The target, a photolyase/cryptochrome alpha/beta domain-containing protein from Chloroflexineae: MSGGIVWLHGDSLSPTDPALVANPTAPAVFVFDEPFLATAQLSFKRLFFLYECALEAIAGRVGSIRRGVVVDEVRAFAAEHQALTVHVTASVAPRFREYVAALRAGGLQVMIYEPPAFVMWRGEPPRRFSAFWRRVAAEALQAGNSAPSLPATEEE

The starting design, a 63-residue minibinder: MKTKEELKKEFYEQLDDLTFALDIIIKRLAKQGLADSEEAKKELKDYKKYYSKLIKRYKEVMK

This is the structural model for those sequences.
């Protein structure tokens, strides 16, 4: 068993994240991406909801919630756990690809997992958390002149 | 089984994270010229609400 870590990000932030499920004993890290959040136009309620999701995702294992530059914080967490491998669930966001490239350039192996497919297998609704995040991201992209709207529902 | 010291540590970490979340939002609003806006007051109000919930939960846990 290699000494890998799991990197959690806002596009896969749940206890059922494929990278978490595949690595049940690995330490996990979530990083508040400060450069991204400086412009993302998220409300306090939405940011705190993310925080609560992160706490839930790392519950019951060695885990940490960090803040800063994602690549730097993930690399530091890997070093703290003597890990050479980062397990992460894929995101379509361009910054995800950039972060993966930077982690690999820094000498870490990055194992990328398929997100729970929002696949065309009939009748299955989108995962609640993924659908929520798609709305948040879309609203952030539209928010040049307005704050994003929160969905009416709170997690339970 | 969490000790009293571990629970206290978790409380301060969560409080610090709450304050960080507010700081991010207020800094963004300040860059937009909105530091004294109704929007900024709303975000502060929401922060205070969750801060109070955290304090209440901590007191309940430490009974």
């Amino acid at each position: 068993m290699s000494g890998g870590i799991v990197w959690l990000h806002g596009d896969s932030l749940s206890p059922t994240d494929p990278a978490l499920v595949a690595n049940p004993t690995a330490p996990a890290v979530f990083v508040f991406d400060e450069p991204f959040l400086a412009t993302a136009q998220l409300s306090f309620k939405r940011l705190f909801f993310l925080y609560e999701c992160a706490l839930e995702a790392i519950a019951g294992r060695v885990g940490s919630i960090r803040r800063g530059v994602v690549v730097d914080e993930v690399r530091a967490f890997a070093a703290e756990h003597q890990a050479l491998t980062v397990h992460v669930t894929a995101s379509v966001a361009p910054r995800f690809r950039e972060y993966v490239a930077a982690l690999r350039a820094g000498g870490l192996q990055v194992m990328i997992y398929e997100p729970p497919a929002f696949v065309m297998w009939r009748g299955e609704p989108p995962r609640r958390f993924s659908a929520f995040w798609r709305r948040v991201a879309a609203e952030a992209l539209q928010a040049g002149n307005s704050a994003p709207s929160l969905p009416a529902t709170e997690e339970e | 089984m969490k000790t009293k010291e571990e629970l206290k540590k978790e409380f301060y970490e969560q409080l610090d994270d709450l304050t960080f979340a507010l700081d991010i939002i207020i800094k963004r609003l300040a860059k937009q010229g909105l530091a004294d806006s109704e929007e900024a007051k709303k975000e502060l109000k929401d922060y205070k609400k969750y801060y109070s919930k955290l304090i209440k939960r901590y007191k309940e846990v430490m009974k």

The target site is a hydrophobic patch of Phe32, Leu37, Phe44, Leu47, Phe48 and Tyr51, with charged Glu34, Lys45 and Arg67 alongside. Two binder helices lie against it, and every mutation is in the binder. The structures, and whether binding rises or falls, come from computation with no experiment to confirm them.

What happens with leucine in place of Ile24, glutamine in place of Asp46 and arginine in place of Tyr47?

The design is far less likely to bind, by the model. The original residues touch target Leu37, Lys45 and Phe44, respectively. Arginine may suit Phe44 poorly, but no reliable structure emerges to test that idea.

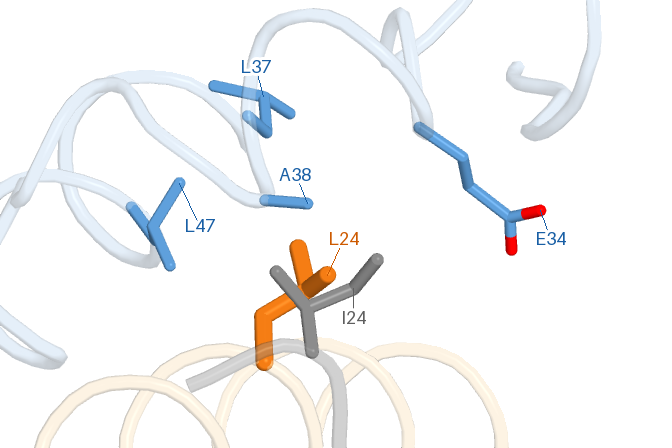
Leucine in place of Ile24 near target Leu37 and Leu47, with the old side chain gray, the new orange and target residues blue. Each close-up shows one of several predicted models, with close polar atoms joined by dashes; the text counts only contacts that most of the models share.

What about leucine in place of Glu13, aspartate in place of Glu43 and histidine in place of Tyr50?

Predicted binding is much weaker, and the binder's placement is uncertain. Originally, Glu43 hydrogen-bonds to target Phe44's backbone and Tyr50 rests against target Phe44 and Phe48. A shorter acid and a more polar ring could undermine both interactions.

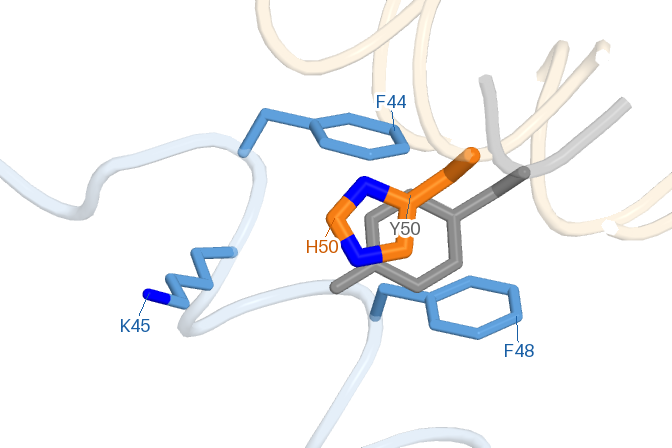
Histidine in place of Tyr50, near target Phe44, Lys45 and Phe48.

How does the binder fare with glutamate in place of Ile24, lysine in place of Arg28 and leucine in place of Glu39?

By the model, binding is far less likely, with no dependable complex. Glutamate may bring charge against target Leu37, and lysine may not reproduce Arg28's hydrogen bond to target Leu42's backbone. The starting design remains the current lead.

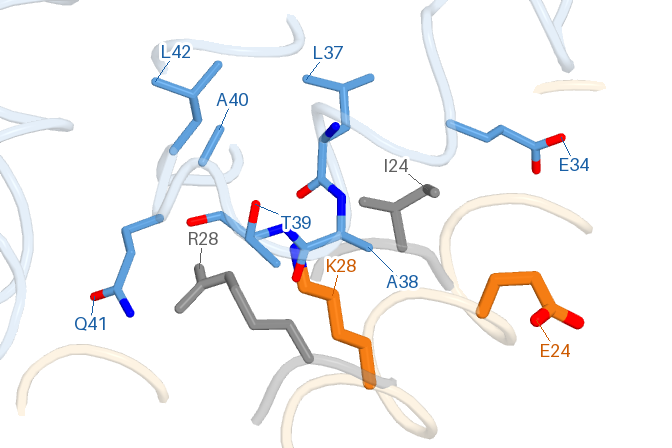
Lysine in place of Arg28 and glutamate in place of Ile24, overlaid on the earlier pose near target Leu37 and Leu42.

What does valine in place of Ile25 do?

This design is predicted to bind more tightly and becomes the current lead. One carbon smaller, valine keeps contact with target Ser43 and Phe44 but gives up target Leu47, which binder Ile24 now reaches. The trim may let the first helix settle more comfortably.

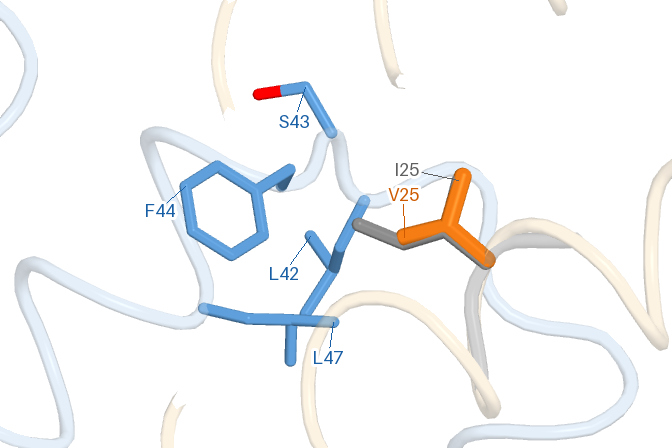
Valine in place of Ile25 near target Ser43, Phe44 and Leu47, with the old binder overlaid on the new pose.

What follows from glutamate in place of Lys49, serine in place of Leu54 and glutamate in place of Val61?

The design is predicted to bind much more weakly. None of these second-helix positions steadily touches the target, before or after. The binder shifts and its Asp46 gains a salt bridge to target Lys45, so the contacts leave the loss unexplained.

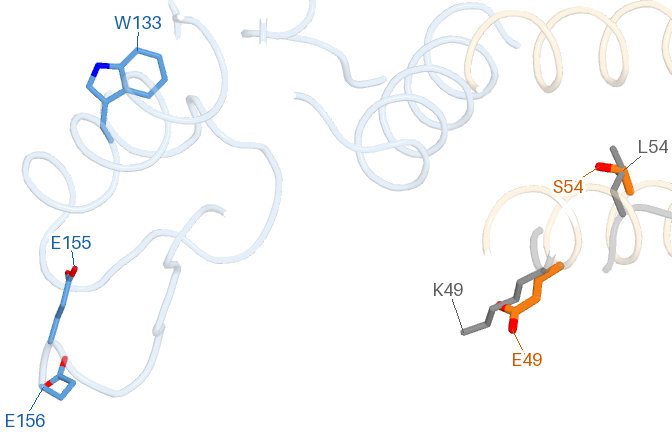
Glutamate in place of Lys49 and serine in place of Leu54, with target Trp133, Glu155 and Glu156.

What if the binder has alanine in place of Phe11, arginine in place of Glu43 and glutamate in place of Tyr47?

Binding becomes far less likely, by the model, and no convincing arrangement appears. Glu43 and Tyr47 both engage target Phe44, so reversing one's charge and replacing the other's ring may disrupt that region. Losing Phe11, outside the interface, could also disturb the fold.

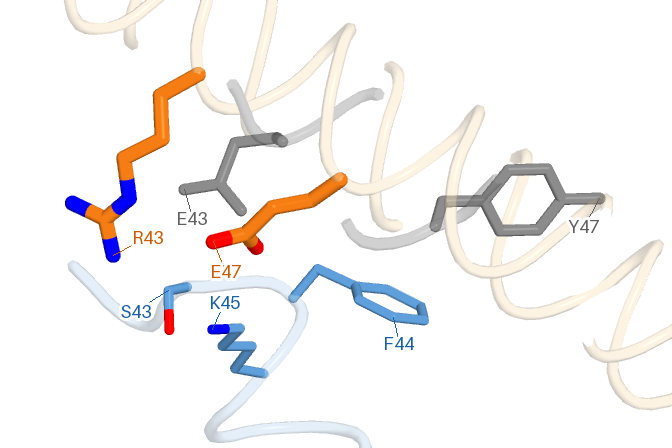
Glutamate in place of Tyr47 and arginine in place of Glu43, overlaid on the earlier pose near target Ser43, Phe44 and Lys45.

How does leucine in place of Asp17 compare?

It is predicted to bind far more weakly. Aspartate hydrogen-bonds to target Tyr51 and forms a salt bridge with target Arg67. Leucine instead lies against target Phe32, Phe48 and Tyr51 as the binder shifts. Here, that packing apparently fails to repay the lost polar interactions.

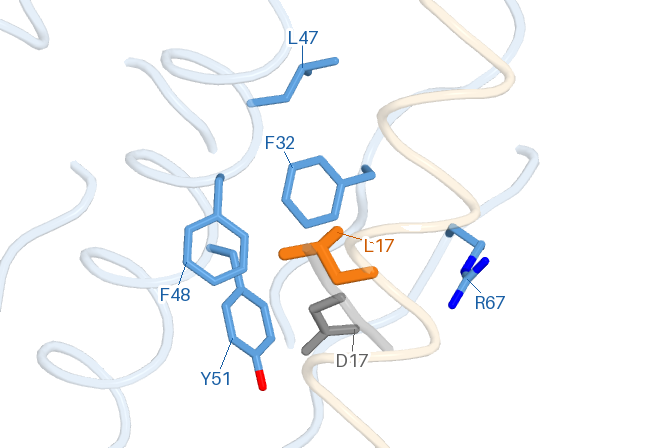
Leucine in place of Asp17, among target Phe32, Phe48, Tyr51 and Arg67.

What does serine in place of Leu54 do alone?

Predicted binding is about the same, and the current lead stands. Neither residue holds a target contact, though binder Gln14 settles against target Tyr51. The earlier loss involving this mutation probably reflects its companions or their combination.

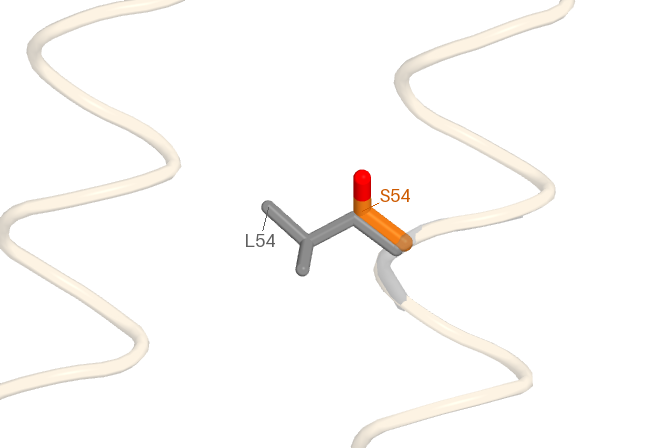
Serine in place of Leu54, with the old binder overlaid on the new pose and no target residue close enough to draw.

And aspartate in place of Phe20?

The model makes this design much less likely to bind. Phenylalanine spans target Phe32, Glu34 and Arg67, whereas aspartate reaches only Arg67 and the binder sits differently. Its new salt bridge seems a poor substitute for a broad aromatic surface.

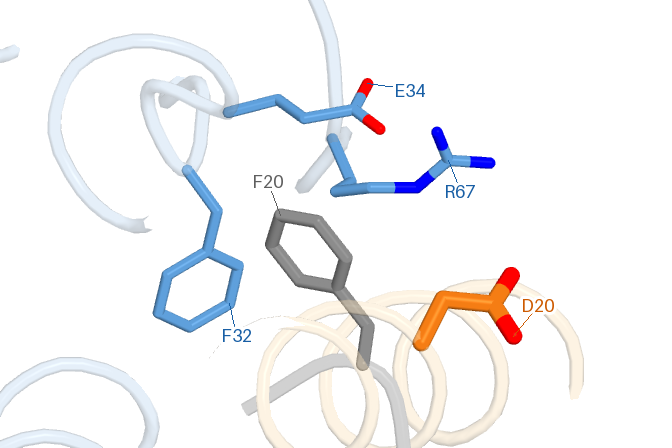
Aspartate in place of Phe20, beside target Phe32, Glu34 and Arg67.

What comes of isoleucine in place of Asp17, tryptophan in place of Phe20 and glutamate in place of Lys49?

Tighter binding is predicted, and all three mutations enter the current lead. Tryptophan keeps phenylalanine's partners, reaches target Leu37 and hydrogen-bonds to target Glu34. Isoleucine trades aspartate's polar bonds for packing against target Phe48, Tyr51 and Arg67, the last of which leucine misses. Binder Glu49 has no lasting contact. The larger ring plausibly helps, but the contributions cannot be separated.

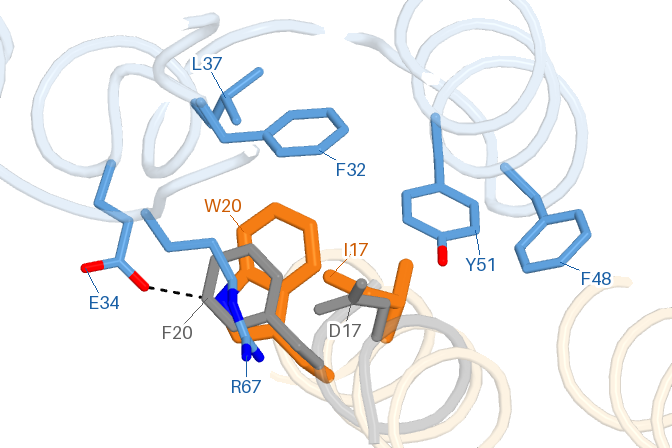
Tryptophan in place of Phe20 and isoleucine in place of Asp17, with target Glu34, Leu37, Tyr51 and Arg67.

What happens with tyrosine in place of Ile17, aspartate in place of Trp20 and valine in place of Ala21?

The design is predicted to bind far more weakly. Tyrosine hydrogen-bonds to target Ile65's backbone and valine adds target Phe48, but aspartate abandons target Phe32, Glu34 and Leu37. Binder Asp16 also loses its salt bridge to target Arg67. Removing the ring probably contributes, given aspartate's earlier result there.

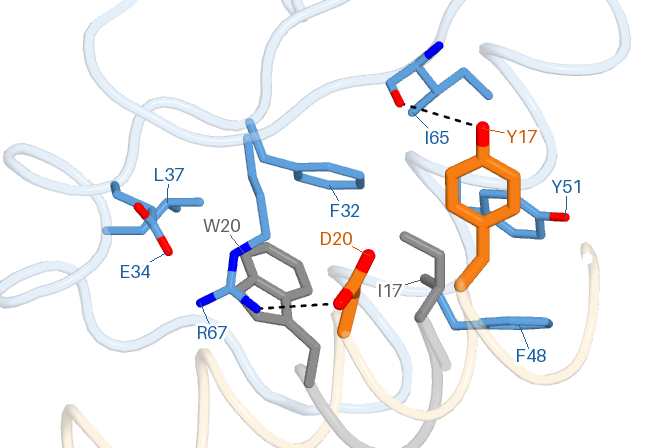
Aspartate in place of Trp20 and tyrosine in place of Ile17, with target Phe32, Glu34, Ile65 and Arg67.

How about methionine in place of Glu13, tryptophan in place of Ala21 and glutamine in place of Lys53?

Binding is much less likely, by the model. Alanine sits against target Phe44 and Leu47, and tryptophan adds target Phe32, Phe48 and Tyr51. However, the binder moves, its Ile17 leaving target Tyr51 and its Val25 leaving target Ser43. The bulk may displace the helix, though the other mutations could contribute.

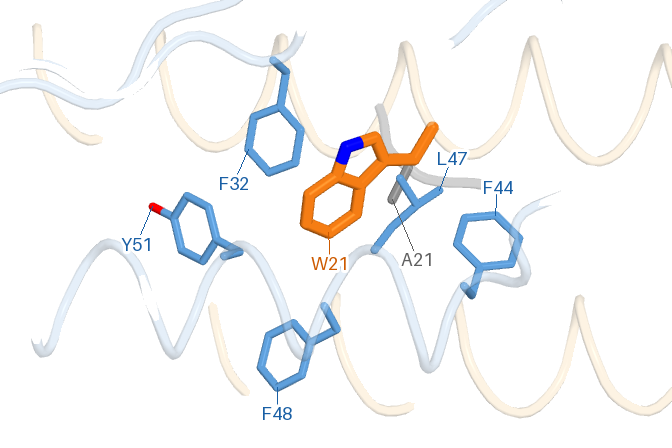
Tryptophan in place of Ala21, among target Phe32, Phe44, Leu47, Phe48 and Tyr51.

What is the effect of glutamate in place of Asp16?

Predicted binding is essentially unchanged, so the current lead keeps aspartate. Both acids form a salt bridge with target Arg67, suggesting that either length will serve.

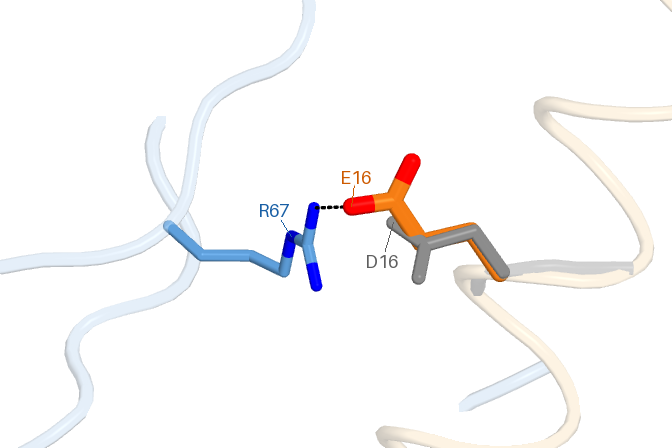
Glutamate in place of Asp16, beside target Arg67.

What results from tyrosine in place of Ile17, methionine in place of Trp20 and isoleucine in place of Asp46?

Much weaker binding is predicted. Tyrosine again reaches target Ile65 and leaves target Phe48 and Arg67. Methionine loses target Glu34 and Leu37, while isoleucine cannot keep aspartate's salt bridge to target Lys45. Any of these could be costly.

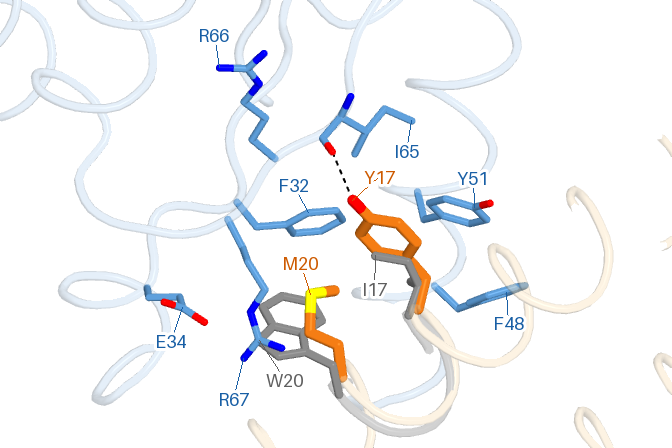
Tyrosine in place of Ile17 and methionine in place of Trp20, with target Phe32, Glu34, Ile65 and Arg67.

How does the binder fare with lysine in place of Gln14, methionine in place of Leu18 and isoleucine in place of Leu22?

It is predicted to bind more tightly and becomes the current lead. Position 14 still touches target Tyr51, and position 18 still meets target Phe44 and Phe48. Isoleucine rests against Phe44, which Leu22 only grazes. A snugger fit around that ring is plausible, but no single mutation can take the credit.

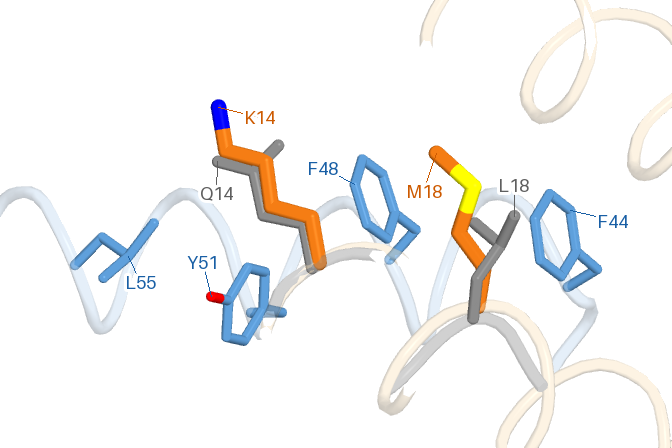
Lysine in place of Gln14 and methionine in place of Leu18, near target Phe44, Phe48 and Tyr51.

What about phenylalanine in place of Tyr47, arginine in place of Lys48 and threonine in place of Tyr50?

The design is about as likely to bind, by the model, and is not kept. Phenylalanine retains target Phe44, while position 48 stays off the interface. Threonine keeps target Phe44 and Phe48 but loses Lys45, and binder Ile17 slips off target Phe48. Neither tyrosine appears essential in this combination.

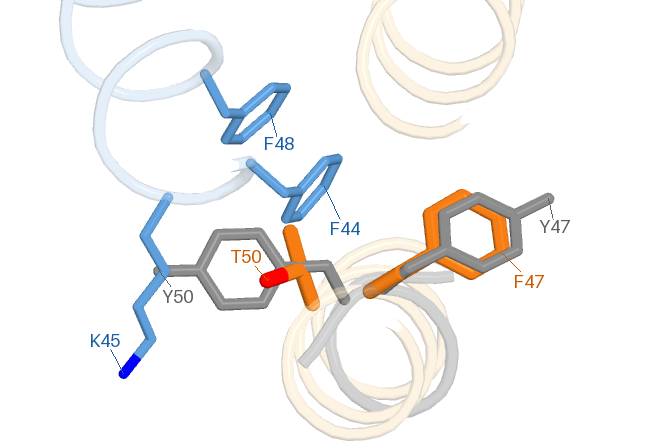
Threonine in place of Tyr50 and phenylalanine in place of Tyr47, near target Phe44, Lys45 and Phe48.

The best design overall gains Lys14, Ile17, Met18, Trp20, Ile22, Val25 and Glu49, and is predicted to bind far more tightly than the start: MKTKEELKKEFYEKLDIMTWAIDIVIKRLAKQGLADSEEAKKELKDYKEYYSKLIKRYKEVMK

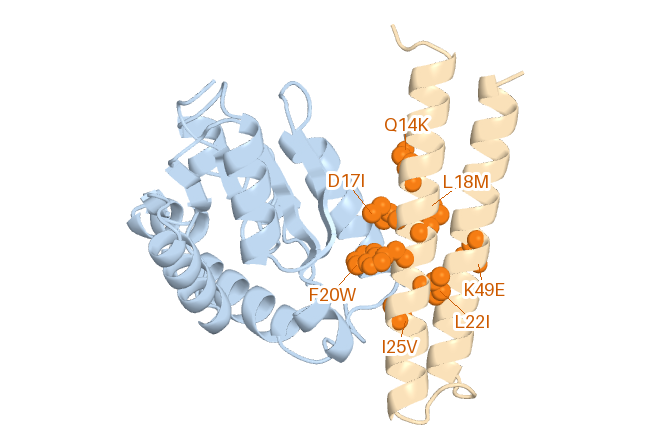
The final complex, with the target pale blue, the binder pale orange and side chains that differ from the start as orange spheres.

The predictions favor a first helix that covers the target's hydrophobic patch with carefully sized side chains: a large aromatic at binder position 20, alanine at 21, valine at 25 and medium hydrophobic residues at 18, 22 and 24. Isoleucine suits position 17, at least alongside Trp20. The second helix adds an aromatic ring at 47 and further packing at 50 against target Phe44. Around the rim, the favored designs keep acids at 16 and 46 facing target Arg67 and Lys45, with binder Arg28 and Glu43 hydrogen-bonding to the target's backbone.

The predictions argue against aspartate at 20 and against leucine alone at 17. Less certainly, because these mutations come in groups, they discourage tyrosine at 17, bulk at 21 and charge at 24 or 47.